Engineer: How does a nanobody grip a site where greasy helix surfaces lie beside charged strands and loops? The target is the transcriptional activator HlyU from Glaciecola, possibly just one domain of it.

Target sequence: MDLKKLENSSKEAESLLKTLANSNRLMILCYLIKGPMTVSGLSESLALSQSAVSQHLLRLKQSNIVLVESKGKHAWYRIDSAEVTALMAVIQLIYCRNEEDLL

Starting nanobody, numbered sequentially rather than by an antibody scheme: QVQLVESGGGSVQAGGSLRLSCAASGSISDFLYMGWYRQAPGKQRELVAAIVNVGIIVYADFVKGRFTISRDNAKNTVYLQMNSLKPEDTAVYYCKALDLYPPPGRERPHYWGQGTQVTVSS

Computed backbone of the complex, before any changes:
Amino acid sequence: MDLKKLENSSKEAESLLKTLANSNRLMILCYLIKGPMTVSGLSESLALSQSAVSQHLLRLKQSNIVLVESKGKHAWYRIDSAEVTALMAVIQLIYCRNEEDLL
Amino acid sequence: QVQLVESGGGSVQAGGSLRLSCAASGSISDFLYMGWYRQAPGKQRELVAAIVNVGIIVYADFVKGRFTISRDNAKNTVYLQMNSLKPEDTAVYYCKALDLYPPPGRERPHYWGQGTQVTVSS
């Protein structure tokens, strides 16, 4: 067993989990799992200021969890990590068990 | 367009078993998850069991080890083995799937089957 590879993998997992350990970022990802959204759309859905949403999205983008795409005059954010998508699906299935929360 | 077709429902006495099947018209490896929901009359549709694409399985608390979800990727089919059935399990059971990769700029597609009735007599 290569102990240095195991230690490096655990530090990467720790970094990912620290990025996800915020209720507002988790809610942003819950919305993004359904489809792309703008800052203003997320701000309305979460009842958060656009500046707060933008700061959370920047954190997620810096961690390679979301991408931004231009579509018309607006920036649309979407999840760009299969691993985070699967993790969020598990979290939603555990904590949000009715179809409204999961859709 | 993915289609999901449930089968295996029916009537059974309490304590009995049924096996539900959900056949997908496309590759189930392309789904983020597949799972089973149920809806009893007058109630909201609720999760029963799901398999997430990485192999993680989630069960609702009421299952308590009585049901087992499994998949066969070669047959593009998900199964729900239901043992020790109770009258409270009477419901329409629906198969659900959610695409792993949404089309660019679009919402992640989801699919529901038509449902299959499970009736458990006391």
């Amino acid at each position: 067993m290569d102990l240095k590879k195991l230690e490096n993998s655990s530090k990467e997992a720790e970094s990912l989990l620290k990025t996800l350990a915020n209720s507002n970022r988790l809610m942003i990802l819950c919305y993004l799992i359904k489809g792309p959204m703008t800052v203003s759309g997320l701000s309305e859905s979460l009842a958060l200021s656009q500046s707060a949403v933008s700061q959370h999205l920047l954190r997620l983008k810096q961690s390679n969890i979301v991408l931004v795409e231009s579509k018309g005059k607006h920036a649309w954010y979407r999840i760009d990590s299969a691993e985070v998508t699967a993790l969020m699906a598990v979290i939603q299935l555990i904590y949000c068990r009715n179809e409204e929360d999961l859709l | 367009q993915v289609q999901l077709v449930e089968s295996g429902g029916g009537s059974v006495q309490a304590g009995g078993s049924l096996r539900l099947s959900c056949a997908a018209s496309g590759s189930i490896s392309d789904f983020l998850y597949m799972g089973w929901y149920r809806q009893a009359p007058g109630k909201q549709r609720e999760l029963v069991a799901a398999i997430v694409n990485v192999g993680i399985i989630v069960y609702a608390d009421f299952v308590k080890g009585r049901f087992t979800i499994s998949r066969d990727n070669a047959k593009n089919t998900v199964y729900l083995q239901m043992n020790s059935l109770k009258p409270e399990d009477t419901a329409v059971y629906y198969c659900k799937a959610l695409d792993l990769y949404p089309p660019p700029g679009r919402e992640r597609p989801h699919y529901w089957g038509q449902g299959t009735q499970v009736t458990v007599s006391s």

Analyst: It has to cover nonpolar surface without stranding polar groups. All structures and binding outcomes here are predictions, with no measured affinities behind them. The starting design has no reliable modelled placement, and each candidate is compared with the parent, the best design so far.

Engineer: What happens with Y33L in CDR1 and G105W in CDR3?

Analyst: This candidate is expected to be a stronger binder and becomes the parent. A pose emerges in which binder L33 rests against target L93 and L103. The new tryptophan covers target P36, V68, E69 and W76 through R78, and hydrogen-bonds to E69. Both edits plausibly bury nonpolar surface, though their shares cannot be separated.

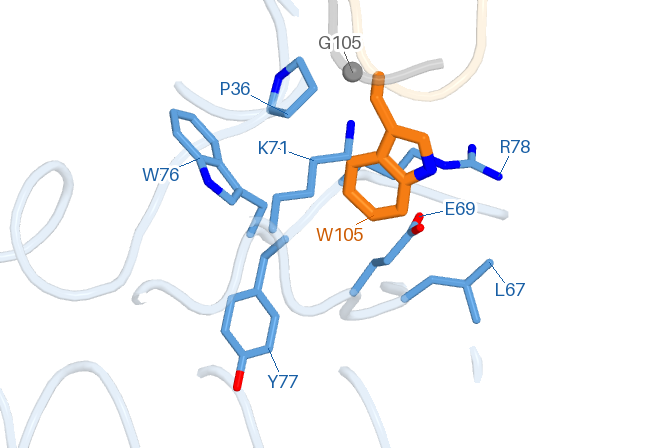
G105W beside target P36, E69, W76 and R78, with the old side chain gray, the new orange and target residues blue. Here and below, any dashes link polar atoms that lie close in one sampled model; the discussion ignores those that don't recur across predictions.

Engineer: And L32E in CDR1 with V54D in CDR2?

Analyst: A much weaker binder is expected, with no dependable pose. In the parent, binder L32 lies on target helix residues T85, A86 and A89, while V54 grazes A86. That patch probably offers carboxylates little compensation for shedding water.

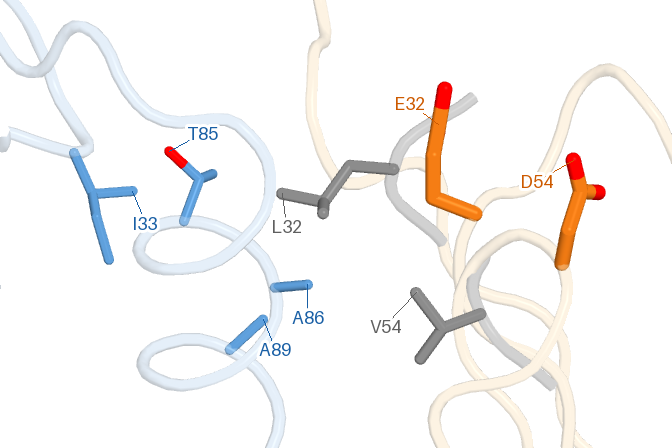
L32E and V54D with target T85, A86 and A89.

Engineer: What about V52I in CDR2 and P104S in CDR3?

Analyst: The pair is expected to give a far weaker binder, and the placement becomes uncertain. Binder V52 sits against target A86 and V90, whereas P104 only brushes target R78. Extra bulk could crowd the helix, or losing proline could loosen CDR3.

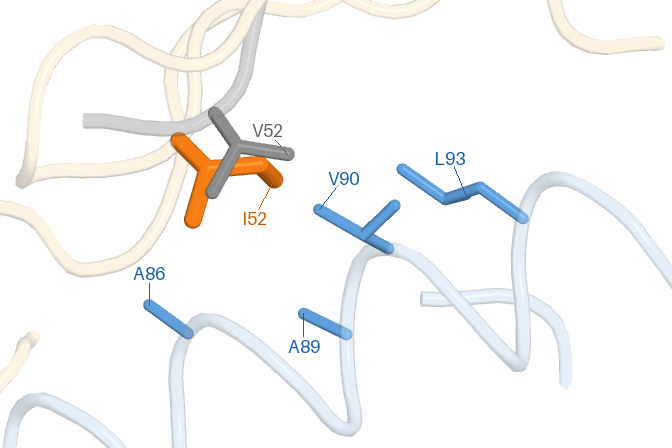
V52I near target A86, A89, V90 and L93.

Engineer: Suppose L32W comes with K96F in CDR3?

Analyst: Expect a much weaker binder, without a settled pose. The parent's K96 lies along target L103 and hydrogen-bonds to the backbone of target L102 and L103, which phenylalanine's side chain cannot do. Tryptophan may also be too large for leucine's place on the helix.

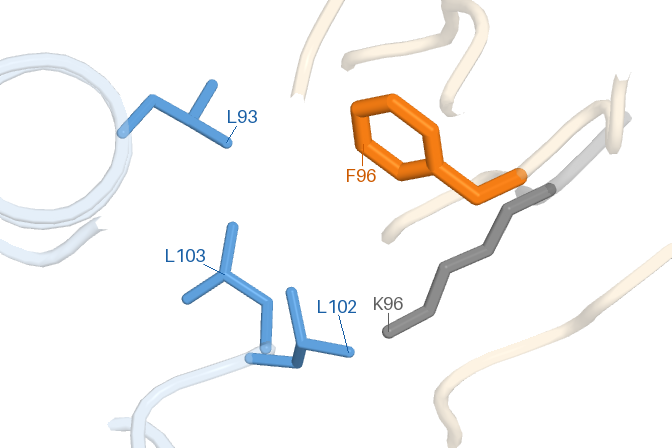
K96F with target L93, L102 and L103.

Engineer: How do Y59W in CDR2 and P104K fare?

Analyst: They are expected to make a weaker binder. Either aromatic at binder position 59 merely skims target R97. The lysine presses against target R78, bringing positive charges together, a plausible penalty. Binder A50 also loses its contact with target L93.

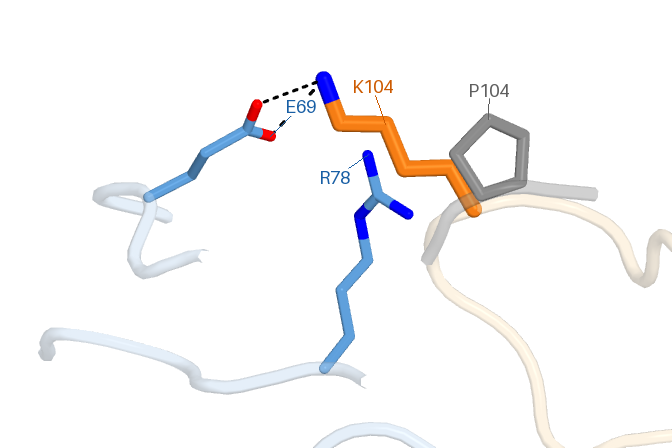
P104K near target E69 and R78.

Engineer: And P104K with L98R, also in CDR3?

Analyst: This one is expected to be a far weaker binder, with no credible pose. Arginine replaces a leucine that leans on target L103, putting charge at a greasy contact. The lysine may contribute too.

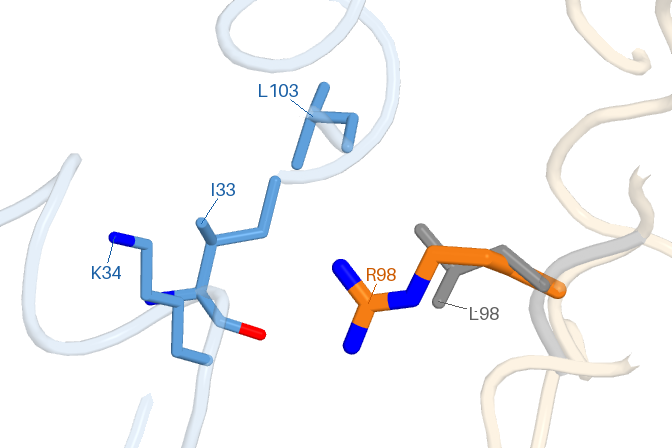
L98R laid onto the parent's pose, with target I33, K34 and L103.

Engineer: What comes of A50G in CDR2 with L98F?

Analyst: Again a much weaker binder is expected, and the model cannot place it reliably. Glycine removes the methyl group that meets target L93, and phenylalanine may fit poorly where leucine meets target L103.

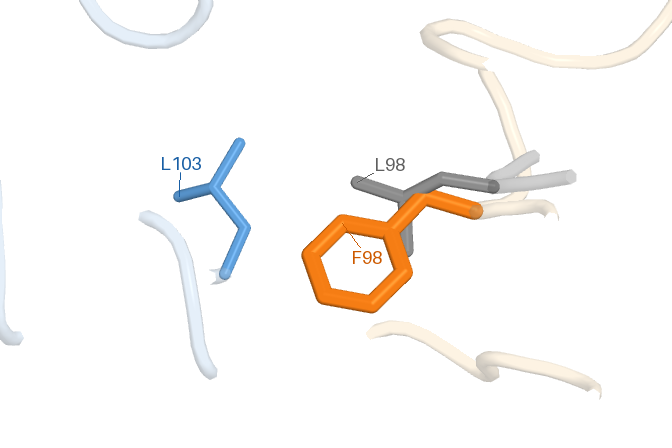
L98F beside target L103.

Engineer: What if L98F is paired with L33V?

Analyst: That too is expected to be a far weaker binder, lacking a defined pose. Valine may be too short to span target L93 and L103 as binder L33 does. L98F is common to both these candidates, making it suspect, but it never appears alone.

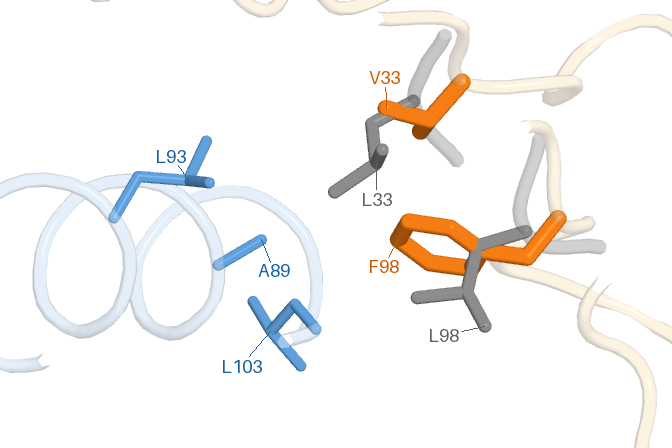
L33V and L98F overlaid on the parent's pose, with target A89, L93 and L103.

Engineer: How about V52I with H110V in CDR3?

Analyst: It is expected to be about as strong a binder as the parent, which stays. Isoleucine extends the helix contact to target A89 and L93, and binder Y101 reaches target A82. However, valine gives up histidine's contact with target L103, binder Y37 loses its hydrogen bond there, and binder A50 and K96 lose packing. Gains and losses may cancel. Since isoleucine can fit, P104S looks the likelier problem in the earlier pairing.

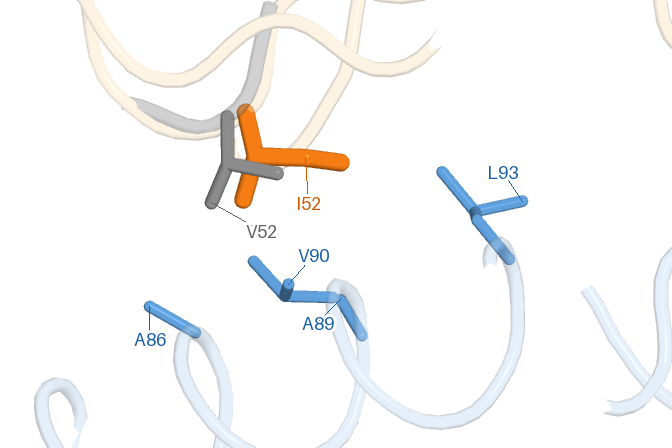
V52I against target A86, A89, V90 and L93.

Engineer: What do L98V and E107P do in CDR3?

Analyst: They are expected to yield a stronger binder, and both carry forward. Valine touches target L103 more lightly than leucine, while proline, like glutamate, just skirts target K34, G35 and P36. Target A86 gains packing from binder V54 and loses it from L32. The contacts don't explain the gain, though proline might steady the loop.

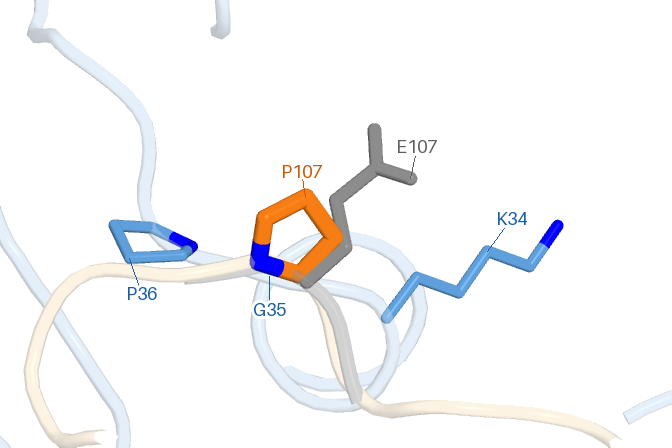
E107P alongside target K34, G35 and P36.

Engineer: And V54T with R106E in CDR3?

Analyst: A stronger binder is expected, so this becomes the parent. Threonine has less contact with target A86 than valine, and binder position 106 stays at the fringe of target G35 and P36. Binder D61 even loses its salt bridge to target R97. Glutamate might suit the nearby positive charges, but no new contact accounts for the result.

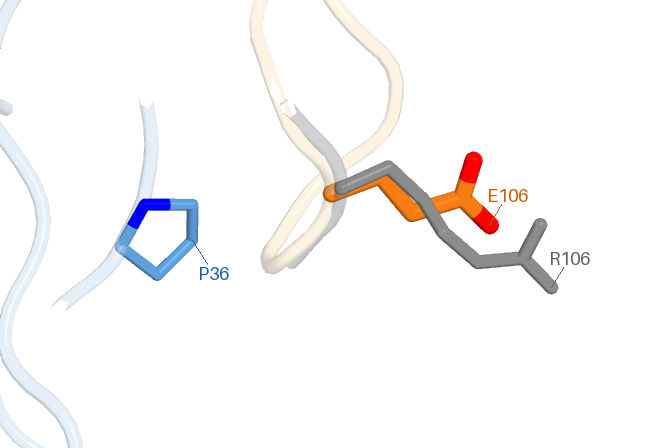
R106E near target P36.

Engineer: What about L32M with I56L in CDR2?

Analyst: The candidate is expected to be a much weaker binder, with its pose in doubt. The parent's L32 fits against target T85 and A89, and its I56 against target V90. Both replacements remain hydrophobic, suggesting that shape matters at one or both positions.

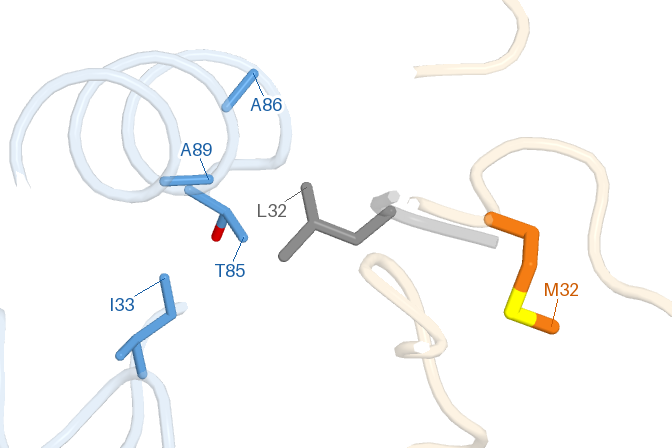
L32M superposed on the parent's pose, with target T85, A86 and A89.

Engineer: How does V98M with W105G turn out?

Analyst: It is expected to be a weaker binder. Methionine packs more fully on target L103, and binder D61 regains its salt bridge. But glycine only grazes the surface tryptophan covers, and the hydrogen bond to target E69 disappears, probably the main cost. Binder L33, Y37 and H110 also lose contacts.

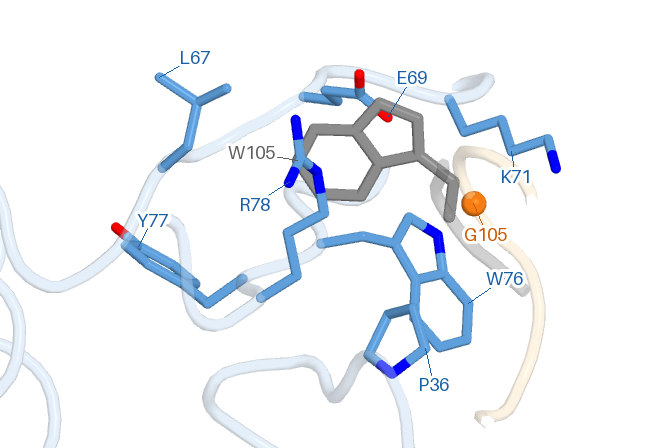
W105G with target P36, E69, K71, W76 and R78.

Engineer: And I56T with P107S?

Analyst: Here also a weaker binder is expected. Threonine still meets target V90, serine still brushes target K34 through P36, and binder K96 stops packing against target L103. A more polar helix contact or a looser loop could be responsible.

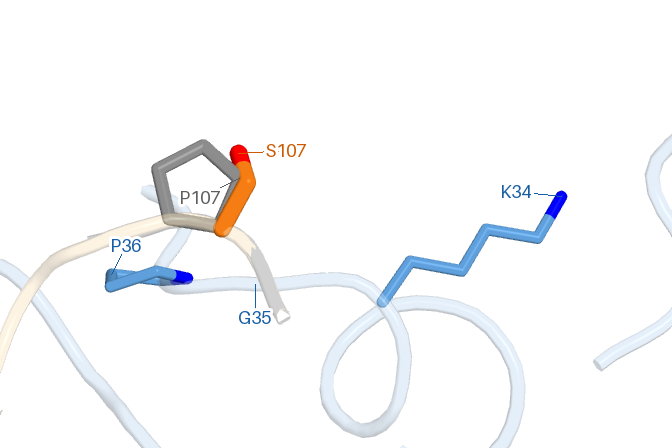
P107S beside target K34, G35 and P36.

Engineer: What happens when W105G accompanies P107R?

Analyst: They are expected to make a far weaker binder, with no trustworthy placement. The ring covering the target's strands is gone, and arginine replaces proline near target K34, possibly adding both flexibility and repulsion.

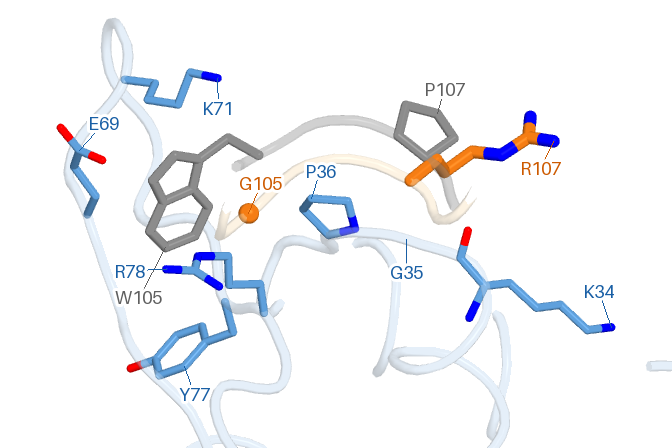
W105G and P107R laid onto the parent's pose, with target K34, P36, E69 and R78.

Engineer: And W105D with P107G?

Analyst: Expect a much weaker binder. Aspartate forms a salt bridge with target K71, but sits near the like-charged target E69 and abandons most of tryptophan's footprint. Glycine slips from target P36, and binder V52 loses target V90. The salt bridge apparently cannot offset all this.

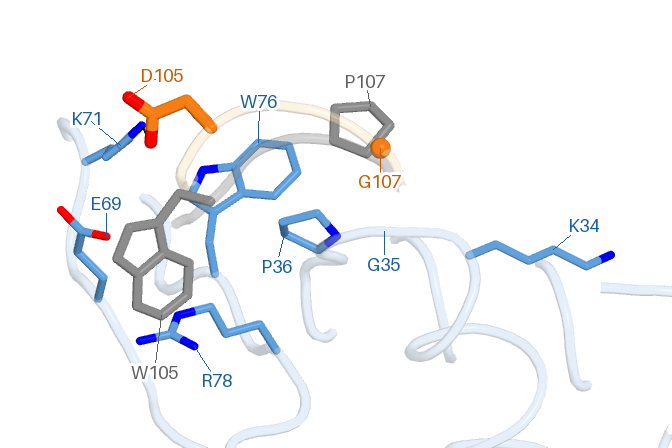
W105D and P107G with target K34, P36, E69 and K71.

Engineer: Which design comes out best overall?

Analyst: The one carrying Y33L, V54T, L98V, G105W, R106E and E107P. It is expected to be a far stronger binder than the start, with a moderately confident interface.

Final sequence: QVQLVESGGGSVQAGGSLRLSCAASGSISDFLLMGWYRQAPGKQRELVAAIVNTGIIVYADFVKGRFTISRDNAKNTVYLQMNSLKPEDTAVYYCKAVDLYPPPWEPRPHYWGQGTQVTVSS

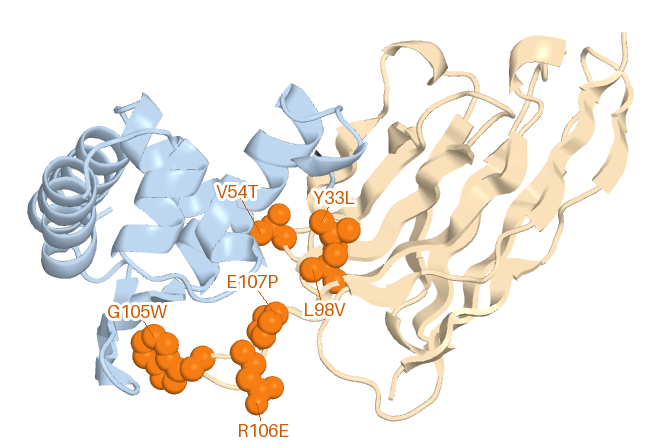
The final complex, target pale blue and binder pale orange, with side chains that differ from the start as orange spheres.

Engineer: So what does this target want from a binder?

Analyst: The predictions favor closely fitted nonpolar side chains along the target helix from T85 to I94, supplied by binder L32, L33, L47, A50, V52, I56 and V58. On the target's strands, they favor a broad aromatic that can hydrogen-bond to E69, as binder W105 does. At the target's tail, binder Y37 and K96 provide hydrogen bonds to the L103 backbone, with H110 packing alongside, while binder R108 bonds to the backbone of target I33 and K34.

They also favor prolines at binder positions 104 and 107 and a compact valine at 98, although paired edits leave individual credit uncertain. They disfavor charge on the greasy patches, like charges beside target R78 or E69, large aromatics at binder positions 32, 96 and 98, and replacing binder W105 with something small.